# Mutating a nanobody against a Post-SET domain-containing protein

The surface that the nanobody covered combined one face of a long helix with neighbouring strands and loops, and mixed hydrophobic side chains with exposed arginines. It belonged to a Post-SET domain-containing protein from Actinomycetota. All structures and binding effects were computed, and none was measured.

Target sequence: MEGSARNDWLIENQQTVRSANERLQAVAAGVVPTDQLVPFLCECADGSCLGRVDMKVAEYDEIHSDRDRYSIIHDHELANGEAVIEERALFDVVSKRMNQAV

Starting nanobody: EVQLVESGGGLVQAGGSLRLSCAASGSISGFLMAGWYRQAPGKQRVVVASITSDGGTFYSNSVKGRFTISRDNAKNTVYLQMNSLKPEDTAVYYCWLLSVSLQDYWGQGTQVTVSS

Structure prediction before any mutation:
Amino acid sequence: MEGSARNDWLIENQQTVRSANERLQAVAAGVVPTDQLVPFLCECADGSCLGRVDMKVAEYDEIHSDRDRYSIIHDHELANGEAVIEERALFDVVSKRMNQAV
Amino acid sequence: EVQLVESGGGLVQAGGSLRLSCAASGSISGFLMAGWYRQAPGKQRVVVASITSDGGTFYSNSVKGRFTISRDNAKNTVYLQMNSLKPEDTAVYYCWLLSVSLQDYWGQGTQVTVSS
């Protein structure tokens, strides 16, 4: 048994946080200067995480145009099946799918 | 300096209702997003509901249809109307606000306890 109930809980928390960030991105786009870093919520698997990932609205939109991608603080917890696909200066980009037959 | 003052928590029986209030004391020029998180004993703190400055709302799946977030701009207050409460809703509820100046503010938390 692979602990799927616990993993489902973690995935639901990440999706809830991502939904909040998507709304934040939408309202910030109309209000803050385009070069302003916005403190988005960290999208790691730790639901108790209150950390922030700073990025521009356009950067958030670009990364999250792929629905499998999430932004997390460096070295924060990954859910099962996620991998870091890119390290940026202030955060990591993780993917739930590696686009490979594994 | 802005402080968030929460009220409306308490003890209620299952099926009952509570309304949480979160008032921002002090001057803010506006907010981008406000909302409520909750943390049940032994569980992760999670978002419950949020409202953006344009009035858009988001709810976690566990509370959709039962909870309603709203705001009163004249009073700088955000509300969470909680209906059809279940024991699973027992948690400390935290108010959160992100201002247009990109400052985060958190309330101290208010206990909601739902008995069967």
């Amino acid at each position: 048994m692979e602990g799927s109930a616990r993993n489902d809980w973690l995935i639901e928390n990440q999706q809830t946080v991502r939904s909040a960030n998507e709304r934040l991105q939408a309202v910030a786009a109309g209000v803050v200067p385009t070069d302003q870093l916005v403190p988005f919520l960290c999208e790691c698997a730790d639901g108790s995480c209150l950390g922030r990932v700073d990025m521009k609205v356009a950067e958030y939109d670009e990364i999250h145009s792929d629905r499998d991608r999430y932004s997390i603080i460096h070295d924060h917890e990954l859910a099962n099946g996620e991998a870091v696909i890119e390290e940026r200066a202030l955060f990591d980009v993780v993917s739930k799918r590696m686009n490979q037959a594994v | 300096e802005v402080q968030l003052v929460e009220s409306g928590g308490g003890l209620v029986q299952a099926g009952g209702s509570l309304r949480l209030s979160c008032a921002a004391s002090g001057s803010i020029s506006g907010f981008l997003m406000a909302g409520w998180y909750r943390q049940a004993p032994g569980k992760q703190r999670v978002v419950v509901a949020s409202i953006t400055s344009d009035g858009g709302t988001f709810y976690s799946n566990s509370v959709k249809g039962r909870f309603t977030i709203s705001r009163d701009n004249a009073k700088n207050t955000v509300y969470l109307q909680m209906n059809s409460l279940k024991p699973e809703d027992t948690a400390v509820y935290y108010c959160w606000l992100l201002s247009v100046s990109l400052q985060d503010y958190w309330g101290q938390g208010t206990q909601v306890t739902v008995s069967s």

Residues are numbered sequentially along each chain, without an antibody numbering scheme. Each trial mutated the reference, meaning the best nanobody so far, and was compared with it. Mutations were carried forward only where stated.

## Trial 1

L32G + L102G removed two side chains. CDR1 Leu32 had rested on target Leu24, Val27, Ala28 and Val31, and CDR3 Leu102 on target Gln36 and Pro39. The modelled interaction became much weaker, and no reliable pose emerged. Lost hydrophobic contact and looser loops were plausible causes.

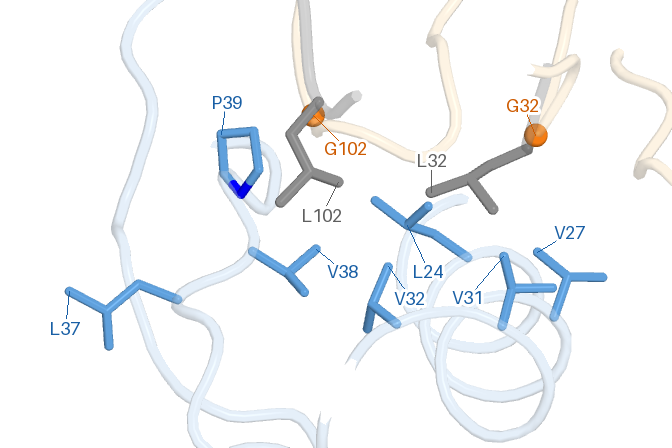
L32G + L102G on the earlier pose near target Leu24, Val27 and Pro39, with old side chains gray, new ones orange and target residues blue. Here and below, any dashes link polar atoms that lie close in one sampled model; the text follows the consensus of the predictions, so the two can differ.

## Trial 2

L32Y + T52F put aromatic rings in place of Leu32 and of CDR2 Thr52, which lay against target Arg23 and Val27. The predicted effect was negative. The nanobody could not be placed with confidence, perhaps because one or both rings crowded the helix.

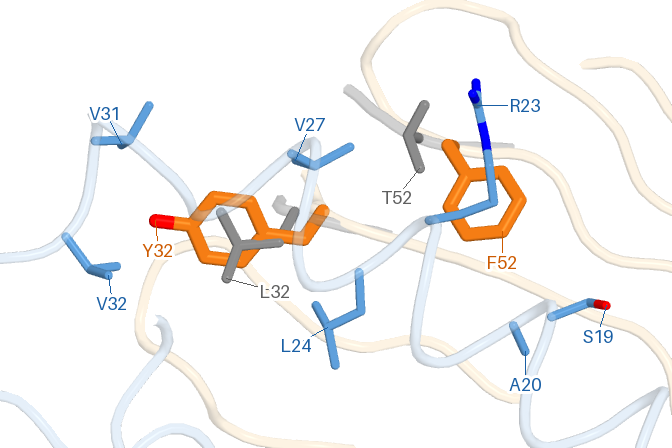
L32Y + T52F beside target Arg23, Leu24 and Val27.

## Trial 3

D54S removed a CDR2 charge that only grazed target Val27. By the score, the variant was about level with the reference. Ser54 hydrogen-bonded to the target's own Asp54, but in a different pose, so this said little about the original site.

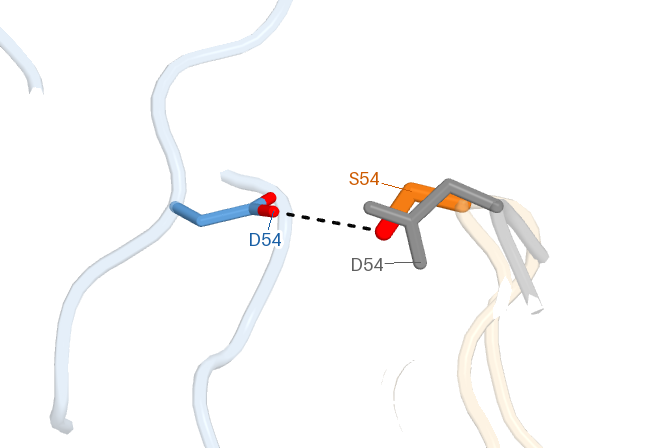
D54S near target Asp54, with the old binder laid onto the new pose.

## Trial 4

W96I + D104G altered both CDR3 partners of target Arg52: Trp96 packed against it, and Asp104 formed a salt bridge. The pair was expected to reduce affinity. No dependable pose remained, and the mutations' separate costs were unknown.

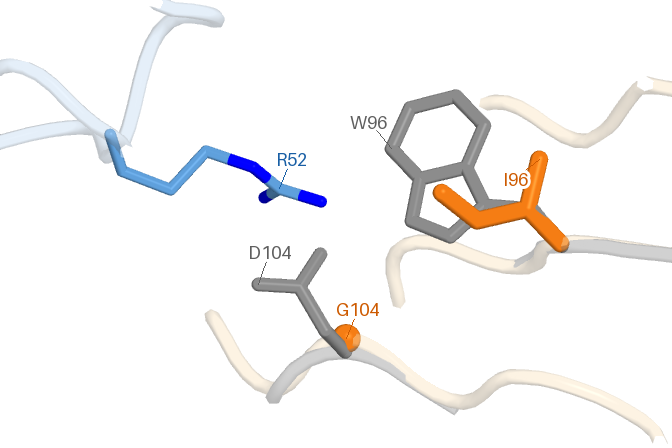
W96I + D104G on the earlier pose near target Arg52.

## Trial 5

D104Y exchanged that salt bridge to Arg52 for an aromatic side chain. The modelled interaction grew stronger, and the variant became the reference. Tyr104 packed against target Pro39, Leu41 and Arg52 and hydrogen-bonded to the Pro39 backbone. Exposed salt bridges often contribute little because water competes for both charges, so covering this patch while making a hydrogen bond was probably worth more.

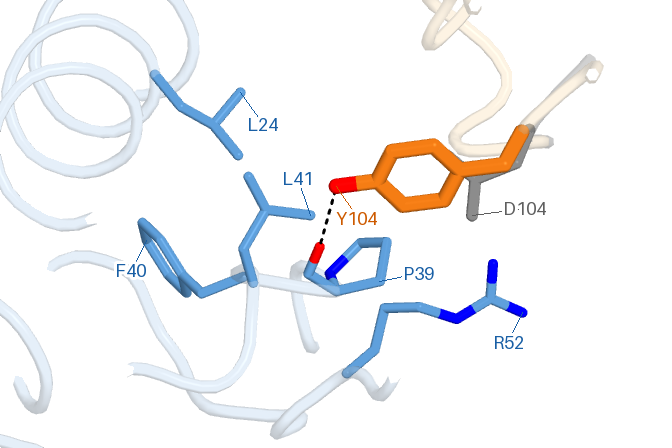
D104Y among target Pro39, Leu41 and Arg52.

## Trial 6

T52V replaced the hydroxyl of Thr52, beside target Arg23 and Val27, with a methyl group. The predicted effect was strongly negative, leaving no trustworthy pose. Since the two residues are similar in shape, the hydroxyl may have mattered, although threonine's contacts did not explain why.

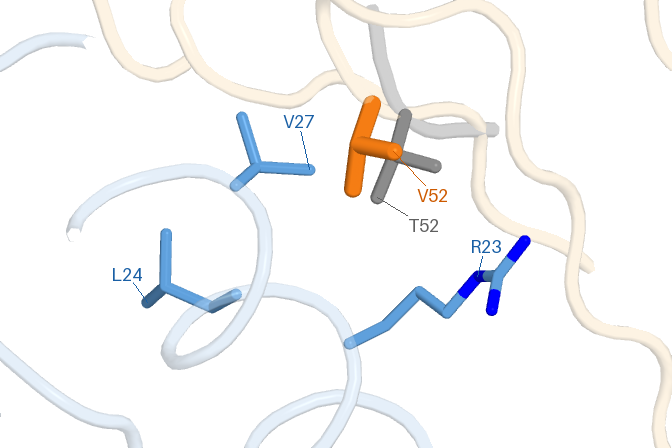
T52V beside target Arg23, Leu24 and Val27.

## Trial 7

Y104N substituted a small amide for the ring that covered target Pro39, Leu41 and Arg52. This variant was far inferior by the score, and its placement was uncertain. Asparagine can form hydrogen bonds, but presumably lacked tyrosine's reach and packing surface.

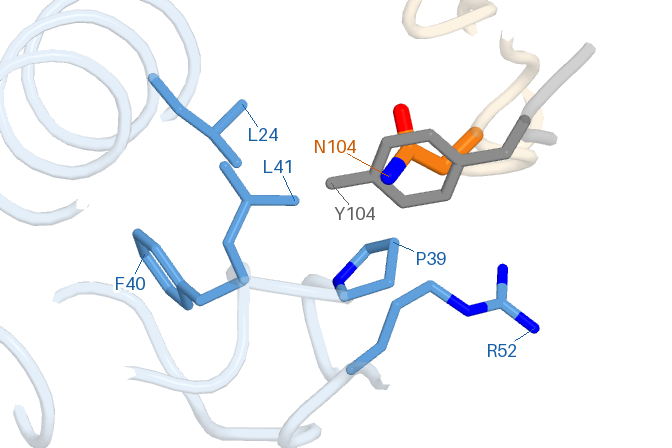
Y104N near target Pro39, Leu41 and Arg52.

## Trial 8

Y104P put proline at the same site, where tyrosine had bonded to the target's Pro39 backbone. A large reduction in affinity was expected, and no convincing complex was obtained. Proline cannot donate a hydrogen bond and may also have distorted CDR3.

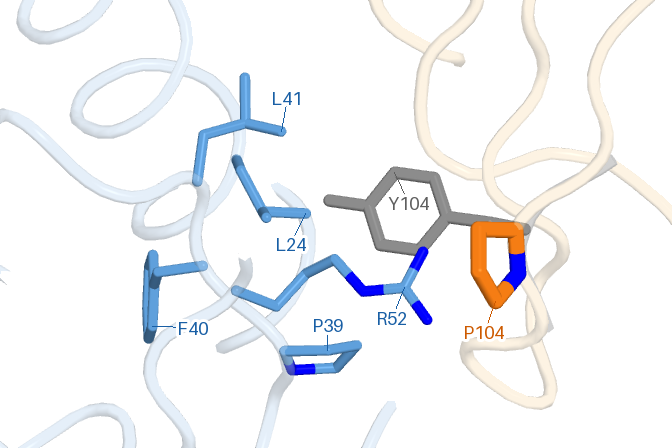
Y104P on the earlier pose near target Pro39, Leu41 and Arg52.

## Trial 9

F58S removed a CDR2 ring that lay on target Ser19 and Arg23. The predicted effect was positive, making this the new reference. Ser58 only brushed the helix, but binder Val46 and Val47 gained contacts with target Asn13 and Val17, respectively. The binder's Thr57 backbone bonded to Arg23, while its Asp54 lost a salt bridge to that arginine. The smaller residue probably let the nanobody settle better along the helix.

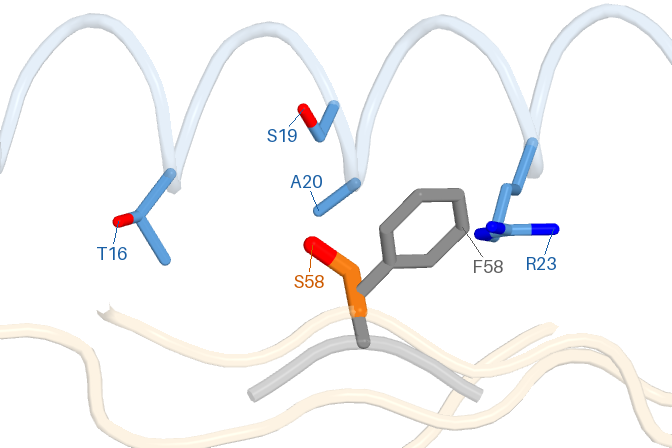
F58S facing target Thr16, Ser19, Ala20 and Arg23.

## Trial 10

T57V changed the CDR2 residue whose backbone bonded to target Arg23. The modelled interaction was essentially unchanged, and Thr57 stayed. Val57 made only slight contact with Arg23, suggesting that the hydrogen bond had contributed little.

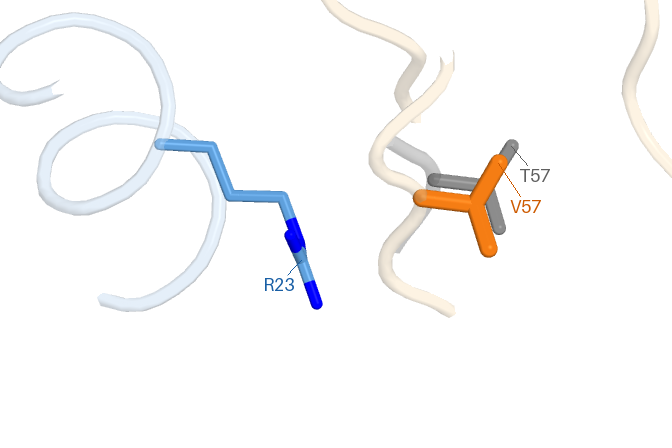
T57V beside target Arg23.

## Trial 11

Y59F + Y104R replaced CDR2 Tyr59, which scarcely met target Thr16, and Tyr104, which sat on target Pro39 and Leu41. Together they weakened the modelled interaction. Phe59 made a backbone hydrogen bond to Thr16. Arg104 still touched Pro39 and bonded to the target's Leu50 backbone, but brought positive charge close to Arg52. Repulsion may have contributed, as may the loss of framework contacts with target Trp9 and Asn13.

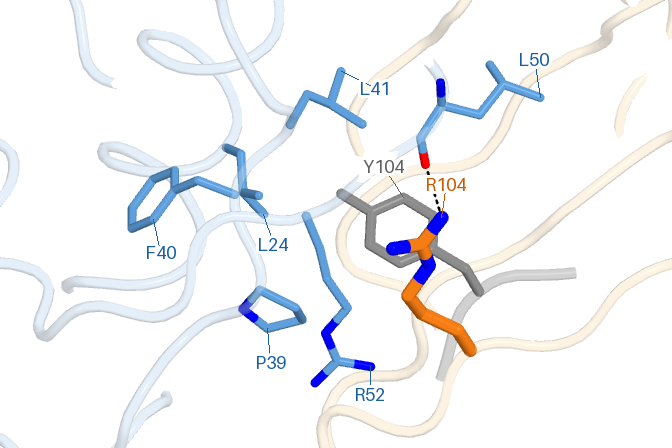
Y104R near target Pro39, Leu50 and Arg52.

## Trial 12

M33Q + S58V changed CDR1 Met33, which packed against target Ala20 and Leu24, and the lightly touching Ser58. The combination was superior by the score and became the reference. Gln33 hydrogen-bonded to the Ala20 backbone, and Val58 packed against target Ser19 and Arg23. Binder Asp54 regained its salt bridge to Arg23 as Thr57 lost its bond. Valine may have restored contact without phenylalanine's bulk, but neither mutation could be credited alone.

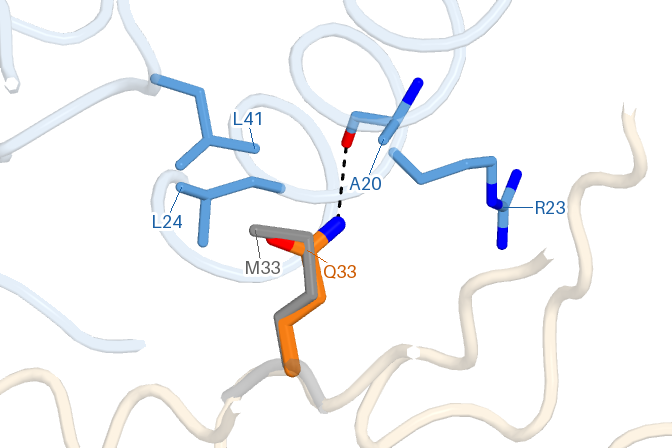
M33Q among target Ala20, Arg23, Leu24 and Leu41.

## Trial 13

Q33L + L98V replaced Gln33, bonded to the target's Ala20 backbone, and CDR3 Leu98, packed against target Leu24. The pair was expected to reduce affinity sharply. Leu33 touched Leu24 but could not make the hydrogen bond, while the shorter Val98 left Leu24 and just reached target Pro39. These losses apparently outweighed a new bond from binder Thr52 to target Arg23.

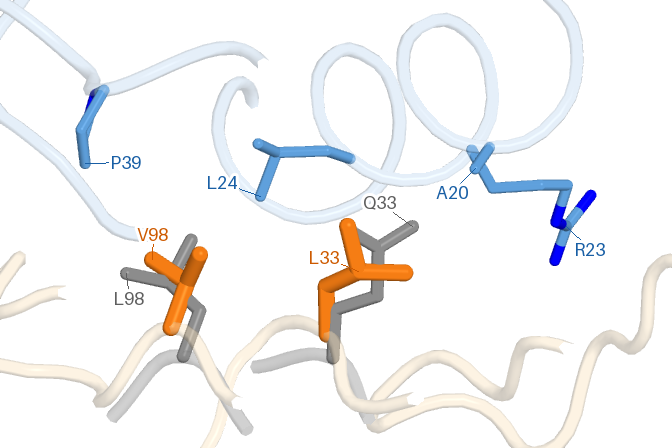
Q33L + L98V near target Ala20, Leu24 and Pro39.

## Trial 14

Q33M + L98P altered the same partners of target Ala20 and Leu24. The modelled interaction weakened greatly. Met33 packed against Ala20, Leu24 and Leu41 without the hydrogen bond, and Pro98 only skimmed Pro39. Binder Leu102 also lost contact with target Gln36. Methionine had served in earlier references, so a proline-induced change in CDR3 was a plausible, though untested, explanation.

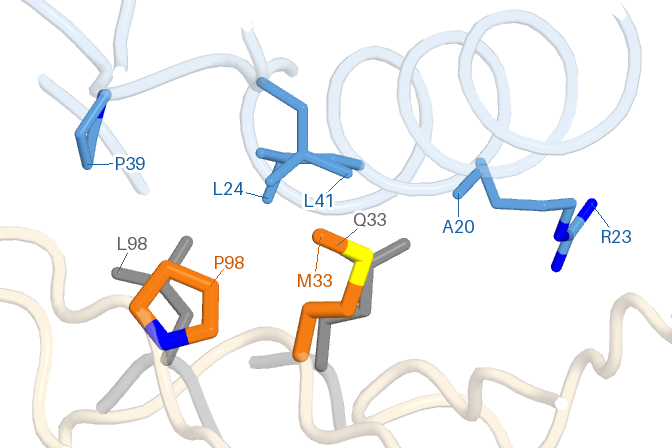
Q33M + L98P near target Ala20, Leu24, Pro39 and Leu41.

## Trial 15

S53A + Y104F removed hydroxyls from CDR2 Ser53, which grazed target Val27, and from Tyr104, bonded to the target's Pro39 backbone. The result was inferior by the score. Ala53 touched Val27 just as lightly, whereas Phe104 kept only the packing against Arg52. Tyrosine's hydroxyl may therefore have held the ring over Pro39 and Leu41, although this mutation was not isolated.

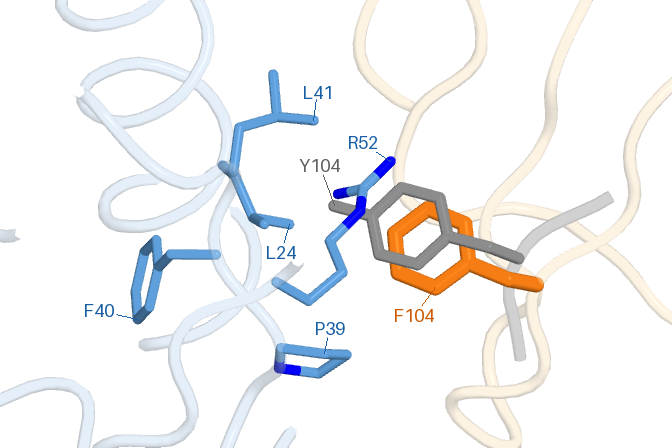
Y104F near target Pro39, Leu41 and Arg52.

## Trial 16

L32N + Y104I replaced Leu32, resting on target Leu24, and Tyr104, spanning target Pro39, Leu41 and Arg52. The predicted effect was markedly negative. Asn32 made little contact with Leu24 or Val27, and Ile104 retained Pro39 and Arg52 but lost Leu41 and the hydrogen bond. Poorer coverage of either hydrophobic patch could have been responsible.

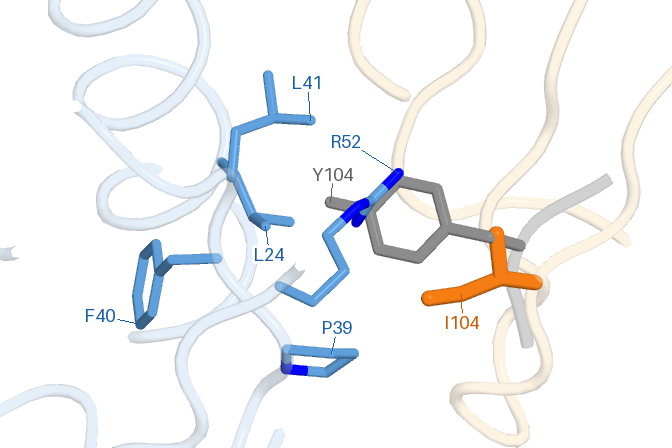
Y104I near target Pro39, Leu41 and Arg52.

## Trial 17

T52K + D54V changed two CDR2 residues that contacted target Arg23 and Val27, Asp54 pairing with the arginine's charge. The modelled interaction was far weaker, with no credible pose. Adding a positive charge while removing a negative one probably suited Arg23 poorly, and lysine's length may have added crowding.

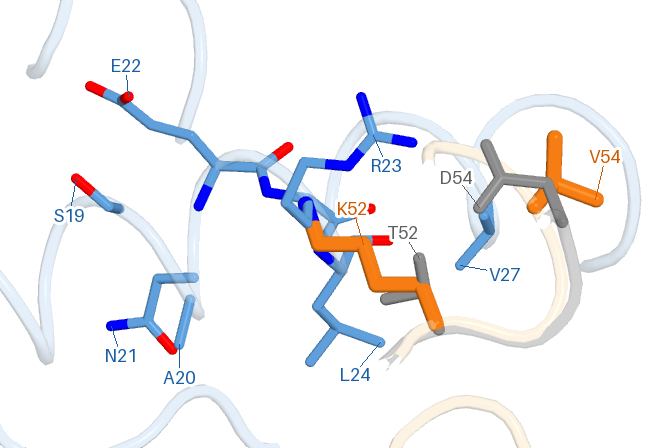
T52K + D54V on the earlier pose near target Arg23 and Val27.

## The final design

The best design came from trial 12 and carried M33Q + F58V + D104Y relative to the start. It was far superior to the starting nanobody by the score, and its predicted interface was moderately confident.

Final nanobody: EVQLVESGGGLVQAGGSLRLSCAASGSISGFLQAGWYRQAPGKQRVVVASITSDGGTVYSNSVKGRFTISRDNAKNTVYLQMNSLKPEDTAVYYCWLLSVSLQYYWGQGTQVTVSS

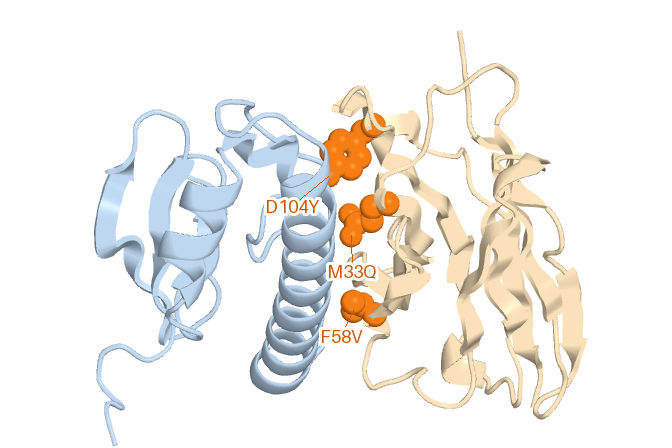
The final complex, with the target pale blue, the binder pale orange and side chains that differ from the start as orange spheres.

## What the target wanted from a binder

At target Pro39, Leu41 and Arg52, the predictions favored tyrosine at binder position 104, combining broad packing with a hydrogen bond to the backbone. Trp96 and Leu102 packed alongside it, while framework Tyr37, Arg45 and Trp106 covered target Leu50.

Along the helix, they favored leucines at binder positions 32 and 98 against target Leu24, and Thr52 and the acidic Asp54 beside target Arg23 and Val27. Position 58 did better with a small side chain than with phenylalanine, and valine there worked well together with Gln33, which bonded to the target's Ala20 backbone.

The predictions argued against replacing Thr52, even with valine, and against asparagine or proline at position 104. Evidence from paired mutations also discouraged shortening the interface leucines, putting glycine or proline in CDR3, and placing positive charge near target Arg23 or Arg52.